Researcher: The target is Protein SCO1/2 from Methylomagnum ishizawai.

Target sequence: MLCACLAIAAGLSRCQPPQGALPELRSGVLLPRPRPLDPAGLVLDDGAPLADFLGRGWWTVVFTGYTHCPDACPTTLAQLARARSLPGAGGVRVLFLSVDPGRDTPERLGLYVRHFDPGFRAATGPAGRVAAFVAGLGAAFQQVGDGGNYRVDHSTALILVDPLGRLAGYLTPPFTPETLAADLGAVAAMP

Starting minibinder: YSEEFEEMYYIFKQMAKKRKRNGGNFDDLFIDMKIFSKQFDDEEEAKELRKELEKFFYKIKKR

Here is the predicted structure of the unmutated complex.
């Protein structure tokens, strides 16, 4: 593959890396063209802006969920924690994005995710900003029921965010710690 | 079809194939596809995307 920066006489852009075939993942699908994301207005579990965290040279797995989720969220977080203990996968960050900011405070989210892995982070924010960000991930959520005992239906695929903070792909269930670790390791090894 | 249509069709087809290979169910993938398709600017393309993906999902689910 030829370098895309053939005309550099004016001091223009750097040579881009060759566009190679994307790795074949066990449960994952990578976008041919990563898409920009807008984390503005969202905050991490410690109150810091999400914009200062996403990308920044790291791959991040984003899991959309909420703390009142009775089964799928804790199961997936436990699988991610076990996967991160396997060879090759420890360099990928995990972000739990709450789609239920009315019940999930940043402090509660932090306590929740650290129960599974002390390195996990969480984020949420004003409901409109959460909805916009989740739409940008290519995912969705919907409150079902009313009153204080509602649930939130949400996408079960995990979202891959690349080191530049862009939407780069998805991992689709079912998961095991082994298939997660293999896919995360393959993604982290990409040039 | 638009570039957005082709890309989303590819992504959801690949997710369905991987769920089939790995023994997963498709129920939430149908829901995700319907919700995601509502974000298309072109409602006629969104309807066509849903129609084509539903056909594919049912076909691969029954294999």
């Amino acid at each position: 593959m030829l370098c895309a920066c053939l005309a550099i006489a004016a001091g223009l852009s750097r040579c881009q890396p060759p566009q190679g075939a994307l790795p074949e993942l066990r449960s994952g699908v990578l976008l041919p063209r990563p898409r920009p994301l807008d984390p503005a207005g969202l905050v991490l579990d410690d109150g810091a802006p999400l914009a200062d965290f996403l990308g920044r040279g790291w791959w991040t797995v984003v899991f959309t969920g909420y703390t009142h989720c009775p089964d799928a969220c804790p199961t997936t977080l436990a699988q991610l924690a076990r996967a991160r203990s396997l060879p090759g996968a420890g360099g990928v960050r995990v972000l739990f994005l709450s789609v239920d900011p009315g019940r999930d405070t940043p402090e509660r989210l932090g306590l929740y995710v650290r129960h599974f892995d002390p390195g996990f982070r969480a984020a949420t924010g004003p409901a409109g900003r959460v909805a916009a960000f989740v739409a940008g991930l290519g995912a969705a959520f919907q409150q079902v029921g009313d009153g204080g005992n509602y649930r939130v239906d949400h996408s079960t695929a995990l979202i891959l965010v690349d080191p530049l903070g862009r939407l780069a792909g998805y991992l689709t269930p079912p998961f095991t710690p082994e298939t997660l670790a293999a896919d995360l390791g393959a993604v982290a090894a990409m040039p | 079809y638009s570039e957005e249509f082709e890309e989303m069709y590819y992504i959801f087809k690949q997710m369905a194939k991987k769920r089939k290979r790995n023994g997963g169910n498709f129920d939430d993938l149908f829901i995700d596809m319907k919700i995601f398709s509502k974000q298309f600017d072109d409602e006629e393309e969104a309807k066509e995307l849903r129609k084509e993906l539903e056909k594919f999902f049912y076909k691969i689910k029954k294999r």

Modeller: Every structure and outcome here is computed rather than measured.

Researcher: What does I31M do, in the binder's second helix?

Modeller: It leaves the ranking about level. Ile31 has no lasting contact with the target, while the longer methionine reaches the target's His154. That apparently adds too little, and the starting design remains the parent sequence.

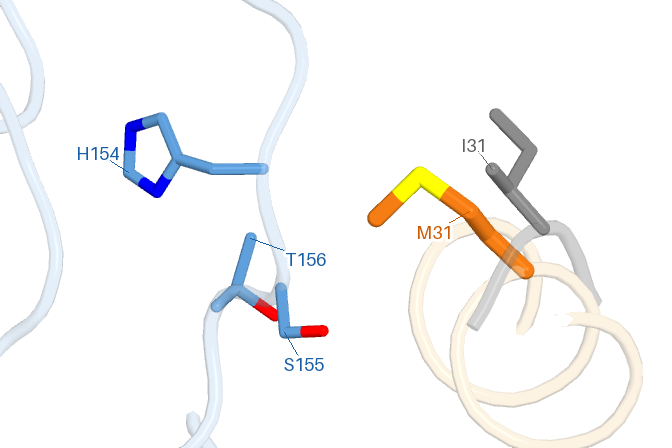
I31M beside target His154, Ser155 and Thr156, with the old side chain gray, the new one orange and target residues blue. The close-ups each come from a single predicted structure, whose polar contacts are dashed; the text goes by what most predictions agree on, which may be fewer bonds.

Researcher: And K18Q/R19K, in the first helix?

Modeller: Computed binding drops sharply. In the parent, Lys18 forms a salt bridge with target Glu24, hydrogen-bonds to the Leu25 backbone and lies against Ser27 and Val29. The binder's Arg19 hydrogen-bonds to target Thr156 and Thr172. The candidate has no reliable predicted placement, so its contacts are unknown, and neither swap can be singled out.

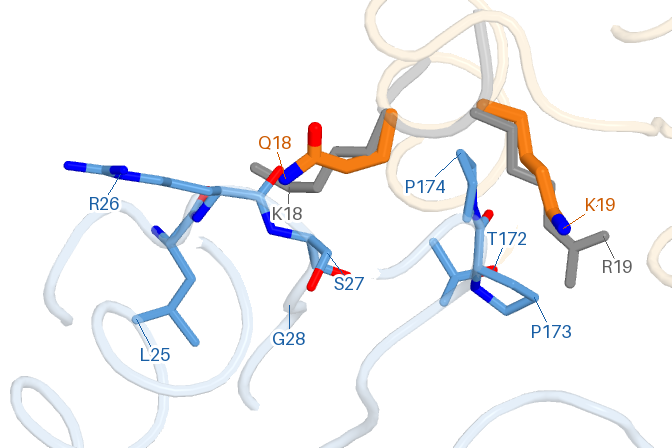
K18Q/R19K laid onto the earlier design's pose, with target Leu25 to Gly28 and Thr172 to Pro174.

Researcher: How does E4K/E7Y compare, near the start of that helix?

Modeller: It ranks about the same and is not kept. Position 4 only grazes the target with either residue. Position 7 trades its salt bridge with target Arg35 for tyrosine packing against Leu31, Arg35 and Leu167, plus a hydrogen bond to Tyr170. The binder's Glu3 also loses its salt bridge to target Arg33, so gains and losses may cancel.

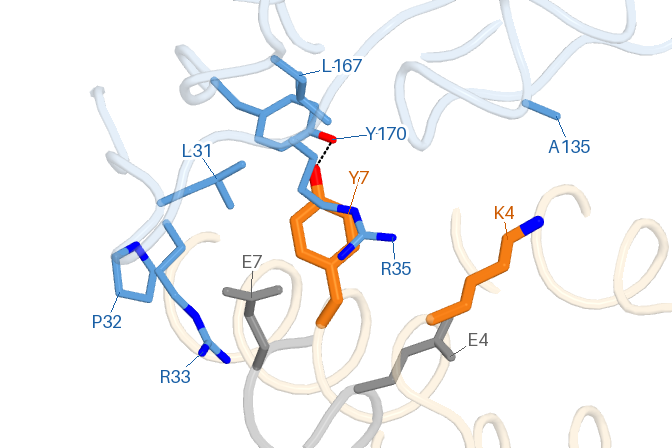
E4K/E7Y with target Leu31, Arg33, Arg35, Ala135, Leu167 and Tyr170.

Researcher: What about E3R/I35A/Q39L, spanning the first two helices?

Modeller: This candidate ranks higher and becomes the parent sequence. In the second helix, Ala35 touches target Ala139 as well as Ala140, which isoleucine already reached. Gln39 hardly met the target, whereas Leu39 rests on Gly136 and Gly138, and its backbone hydrogen-bonds to target Arg35. Glycines and alanines let a helix approach closely, which may suit this pair. The binder's Arg3 replaces a salt bridge with a like charge beside target Arg33, seemingly a cost, but the three effects cannot be separated.

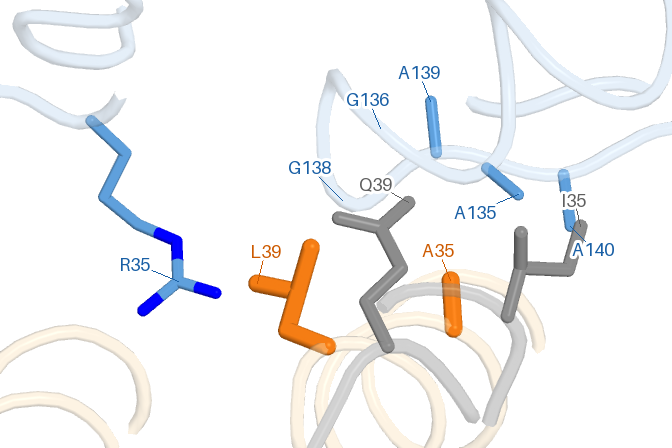
I35A and Q39L, with the old binder laid onto the new pose, near target Arg35, Ala135, Gly136 and Gly138 to Ala140.

Researcher: What follows from I11V/R19V, both in the first helix?

Modeller: Computed binding goes up, and both swaps are carried forward. Val11 keeps isoleucine's contacts with target Val29 and Leu31 but not Tyr170. Val19 gives up arginine's hydrogen bonds to target Thr156 and Thr172 and simply nestles against Thr172. The binder's Asn22 also regains a hydrogen bond to the target's Arg26 backbone. Smaller side chains may let the helix sit better, though either swap could be responsible.

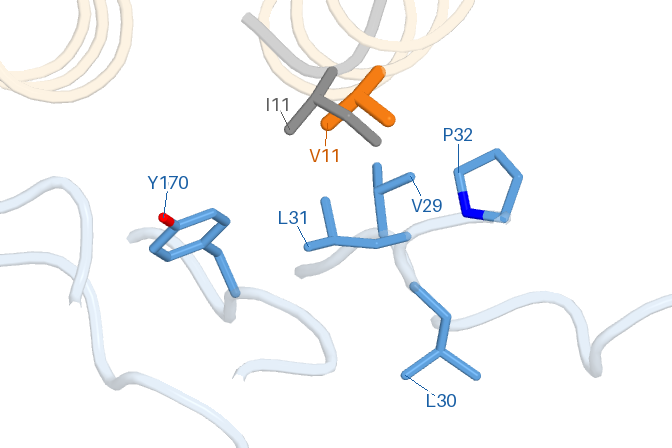
I11V beside target Val29 to Pro32 and Tyr170.

Researcher: How does R3G/M8W fare?

Modeller: It ranks lower, so the parent stays. Gly3 removes the like charge near target Arg33, but also the packing against it. Trp8 extends methionine's contact with target Leu31 to Arg35 and Tyr170. The contacts don't clearly explain the decline, although glycine may loosen the first helix or tryptophan may be too bulky.

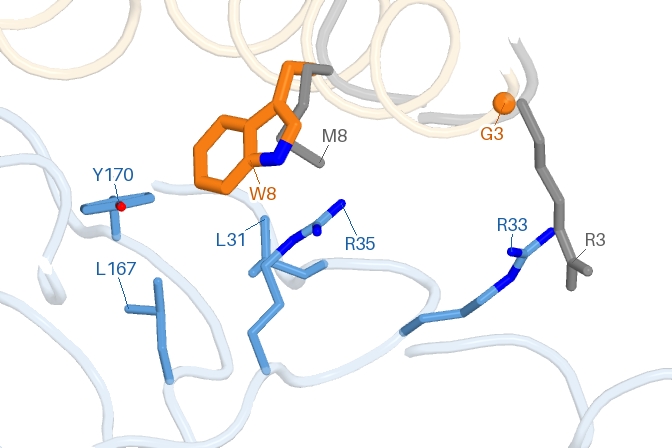
R3G/M8W with target Leu31, Arg33, Arg35, Leu167 and Tyr170.

Researcher: And M15Q, midway along that helix?

Modeller: Computed binding goes down. Met15 lies against Val29 and Tyr170 in the target's strands. Glutamine keeps Val29, touches Gly28 and hydrogen-bonds to Thr172, but loses Tyr170, and the binder's Gln14 slips off Val29. This largely nonpolar patch probably prefers methionine to an amide, so the swap is dropped.

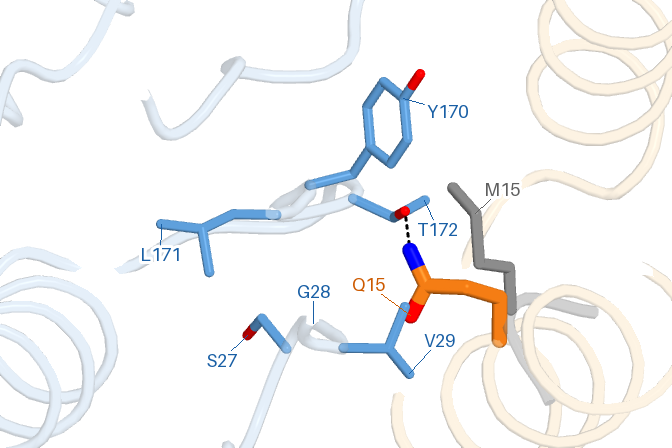
M15Q with target Ser27 to Val29 and Tyr170 to Thr172.

Researcher: What does I31M do in the current parent sequence?

Modeller: Here it ranks higher and is adopted. Ile31 again lacks a stable contact, but Met31 now reaches target Ala140, Phe141 and Asp153 as well as His154. The binder's Val11 also picks up target Tyr170, and Met15 picks up Thr172. The intervening swaps, perhaps the smaller Ala35 one turn away, may have opened room for methionine. A swap's value can depend on its surroundings.

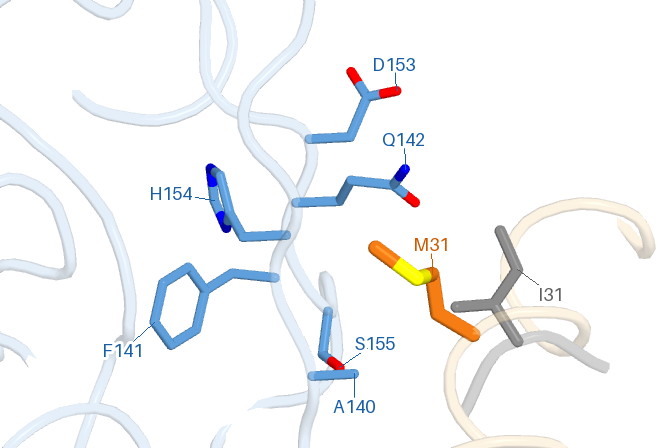
I31M with target Ala140 to Gln142 and Asp153 to Ser155.

Researcher: What happens with R3D/K18D/R21E, all in the first helix?

Modeller: The candidate falls far below the parent. Asp3 gains a salt bridge with target Arg33, and position 21 goes from marginal contact to none that lasts. Asp18 loses lysine's salt bridge to target Glu24, its hydrogen bond to the Leu25 backbone and its packing along Ser27 to Val29. That short, negative replacement is the likeliest cause, though it is not tested alone.

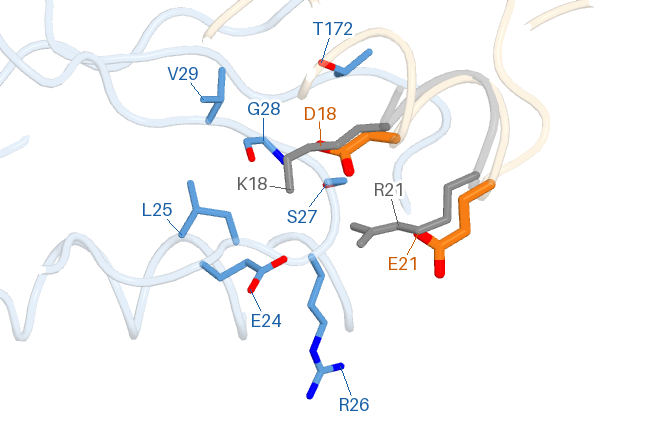
K18D and R21E near target Glu24 to Val29 and Thr172.

Researcher: And A35H, in the second helix?

Modeller: Computed binding goes down steeply. Ala35 fits against target Gly138, Ala139 and Ala140. Histidine keeps the two alanines but loses Gly138, while the binder's Val11 and Gln14 lose contact with target Tyr170 and Val29, respectively. The ring may push the binder away from this loop, and alanine stays.

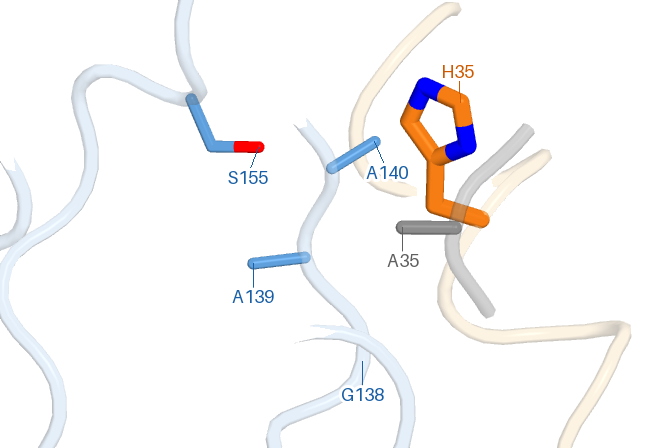
A35H with target Gly138 to Ala140 and Ser155.

Researcher: How about D32Y, in the same helix?

Modeller: It ranks lower and is set aside. The binder's Asp32 only brushes target Ser155 and Ala157. Tyrosine packs along Ser155 to Ala157 and hydrogen-bonds to the backbone there. Yet Val11 and Gln14 lose the same contacts as with A35H, so the local gain may come at the first helix's expense.

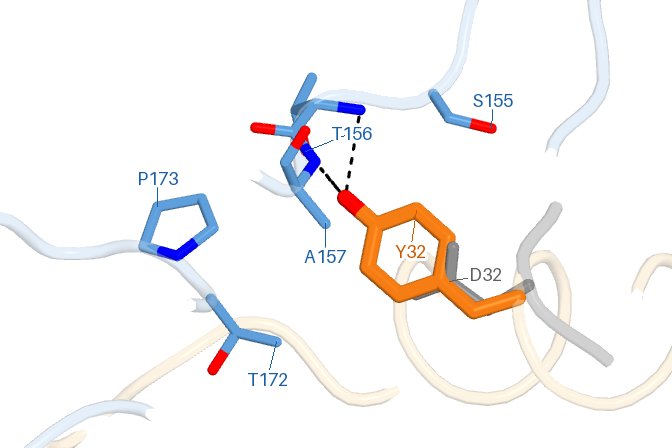
D32Y with target Ser155 to Ala157, Thr172 and Pro173.

Researcher: What does V19A do?

Modeller: It brings a large fall in computed binding, so valine stays. Val19 presses against target Thr172, which alanine scarcely reaches. Nearby, the binder's Lys18 loses target Gly28, and Asn22 loses its hydrogen bond to the Arg26 backbone. This end of the first helix seems to need enough bulk to meet Thr172.

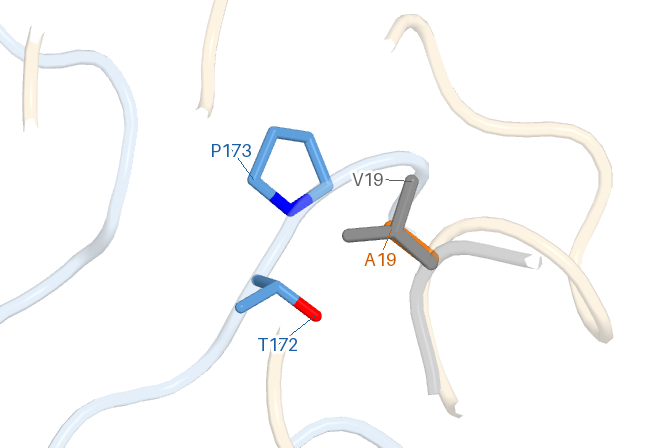
V19A beside target Thr172 and Pro173.

Researcher: And V11I/F36L, one swap in each of the first two helices?

Modeller: That pair ranks much lower and is discarded. Ile11 keeps target Val29 and Leu31 but exchanges Tyr170 for Pro32. Leu36 still touches target Tyr170, with a backbone hydrogen bond to Gly138 replacing phenylalanine's packing there. The binder's Gln14, Met15 and Lys18 all shed contacts, suggesting a shifted first helix, though either swap could cause it.

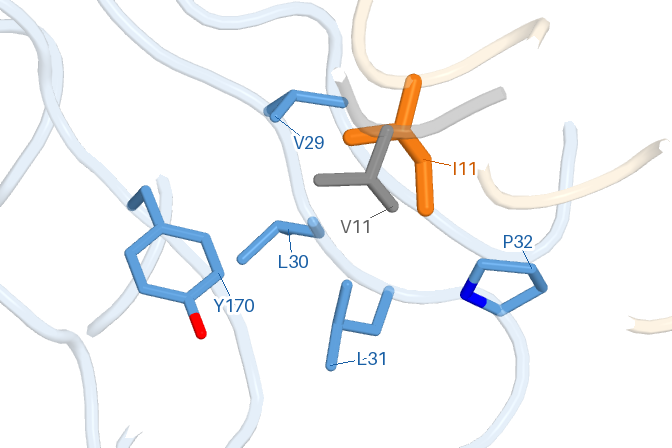
V11I beside target Val29 to Pro32 and Tyr170.

Researcher: Where does E7S/V11M land?

Modeller: It ranks far lower, leaving the parent unchanged. Ser7 loses glutamate's salt bridge with target Arg33 and only skims Pro32. Met11 keeps target Val29 and Leu31 but loses Tyr170, as does the binder's Met15. Both the missing charge and the longer side chain are plausible causes.

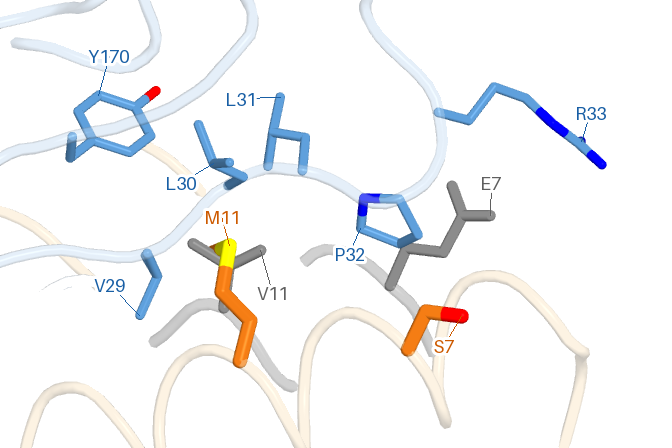
E7S/V11M with target Val29 to Arg33 and Tyr170.

Researcher: What about E7D/R63Q?

Modeller: Computed binding goes up, making this the parent sequence. The shorter Asp7 retains the salt bridge with target Arg33 and the contact with Pro32. The binder's Tyr10 now meets Pro32 too, and Asp28 hydrogen-bonds to target Thr156. Position 63, at the binder's tail, makes no persistent contact either way. A closer fit around Asp7 is plausible, but an indirect effect of Gln63 cannot be excluded.

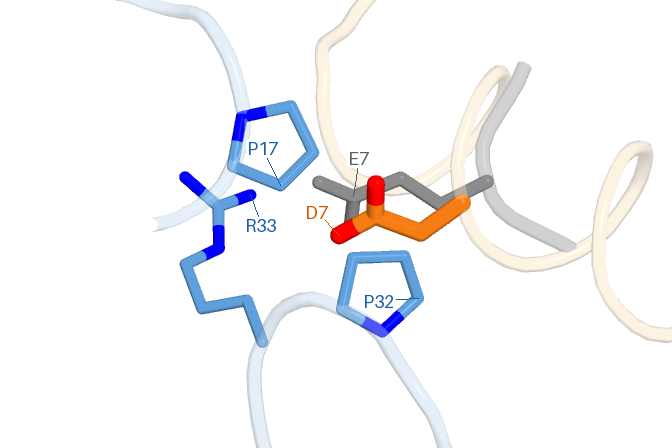
E7D with target Pro17, Pro32 and Arg33.

Researcher: And E4D/R50Y?

Modeller: It ranks well below the parent, a large drop. Asp4 forms a salt bridge with target Arg35, which glutamate barely reached. Position 50, in the third helix, stays off the target with either residue. Meanwhile the binder's Met31, Ala35 and Phe36 lose target Asp153, Gly138 and Tyr170, respectively. The second helix may have shifted, but the contacts don't show which swap is responsible.

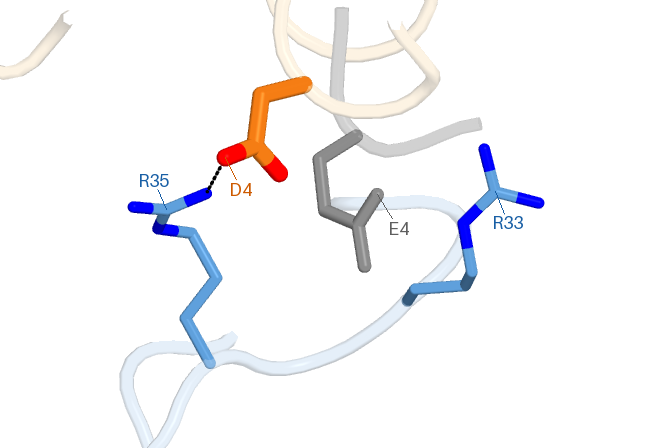
E4D beside target Arg33 and Arg35.

Researcher: Which design is best overall?

Modeller: The E7D/R63Q candidate, which also carries E3R, I11V, R19V, I31M, I35A and Q39L. It ranks far higher than the start, with a confidently predicted interface.

Final sequence: YSREFEDMYYVFKQMAKKVKRNGGNFDDLFMDMKAFSKLFDDEEEAKELRKELEKFFYKIKKQ

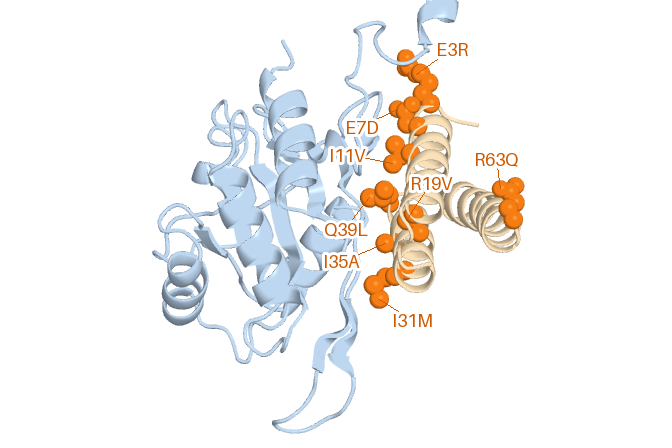
The whole final complex, with the target pale blue, the binder pale orange and side chains that differ from the start as orange spheres.

Researcher: What does this target want from a binder?

Modeller: The predictions favor two closely fitted helices. On the first, they favor nonpolar Val11 and Met15 over the target's Val29, Leu31 and Tyr170 patch, and Val19 against Thr172. These are flanked by an acidic residue at binder position 7 for target Arg33, and a long, positive Lys18 along target Leu25 to Val29.

On the second helix, they favor flexible Met31 reaching target Ala140 and His154, small Ala35 against the Gly138 loop, and Phe36 and Leu39 packing beside it. Support is most direct for positions 15, 19, 31 and 35, where single swaps isolate the effect.

They disfavor glutamine at binder position 15, alanine at 19, tyrosine at 32 and histidine at 35. Less certainly, they argue against replacing Lys18 or enlarging Val11. A new salt bridge or hydrogen bond tends not to pay when the packing elsewhere is lost.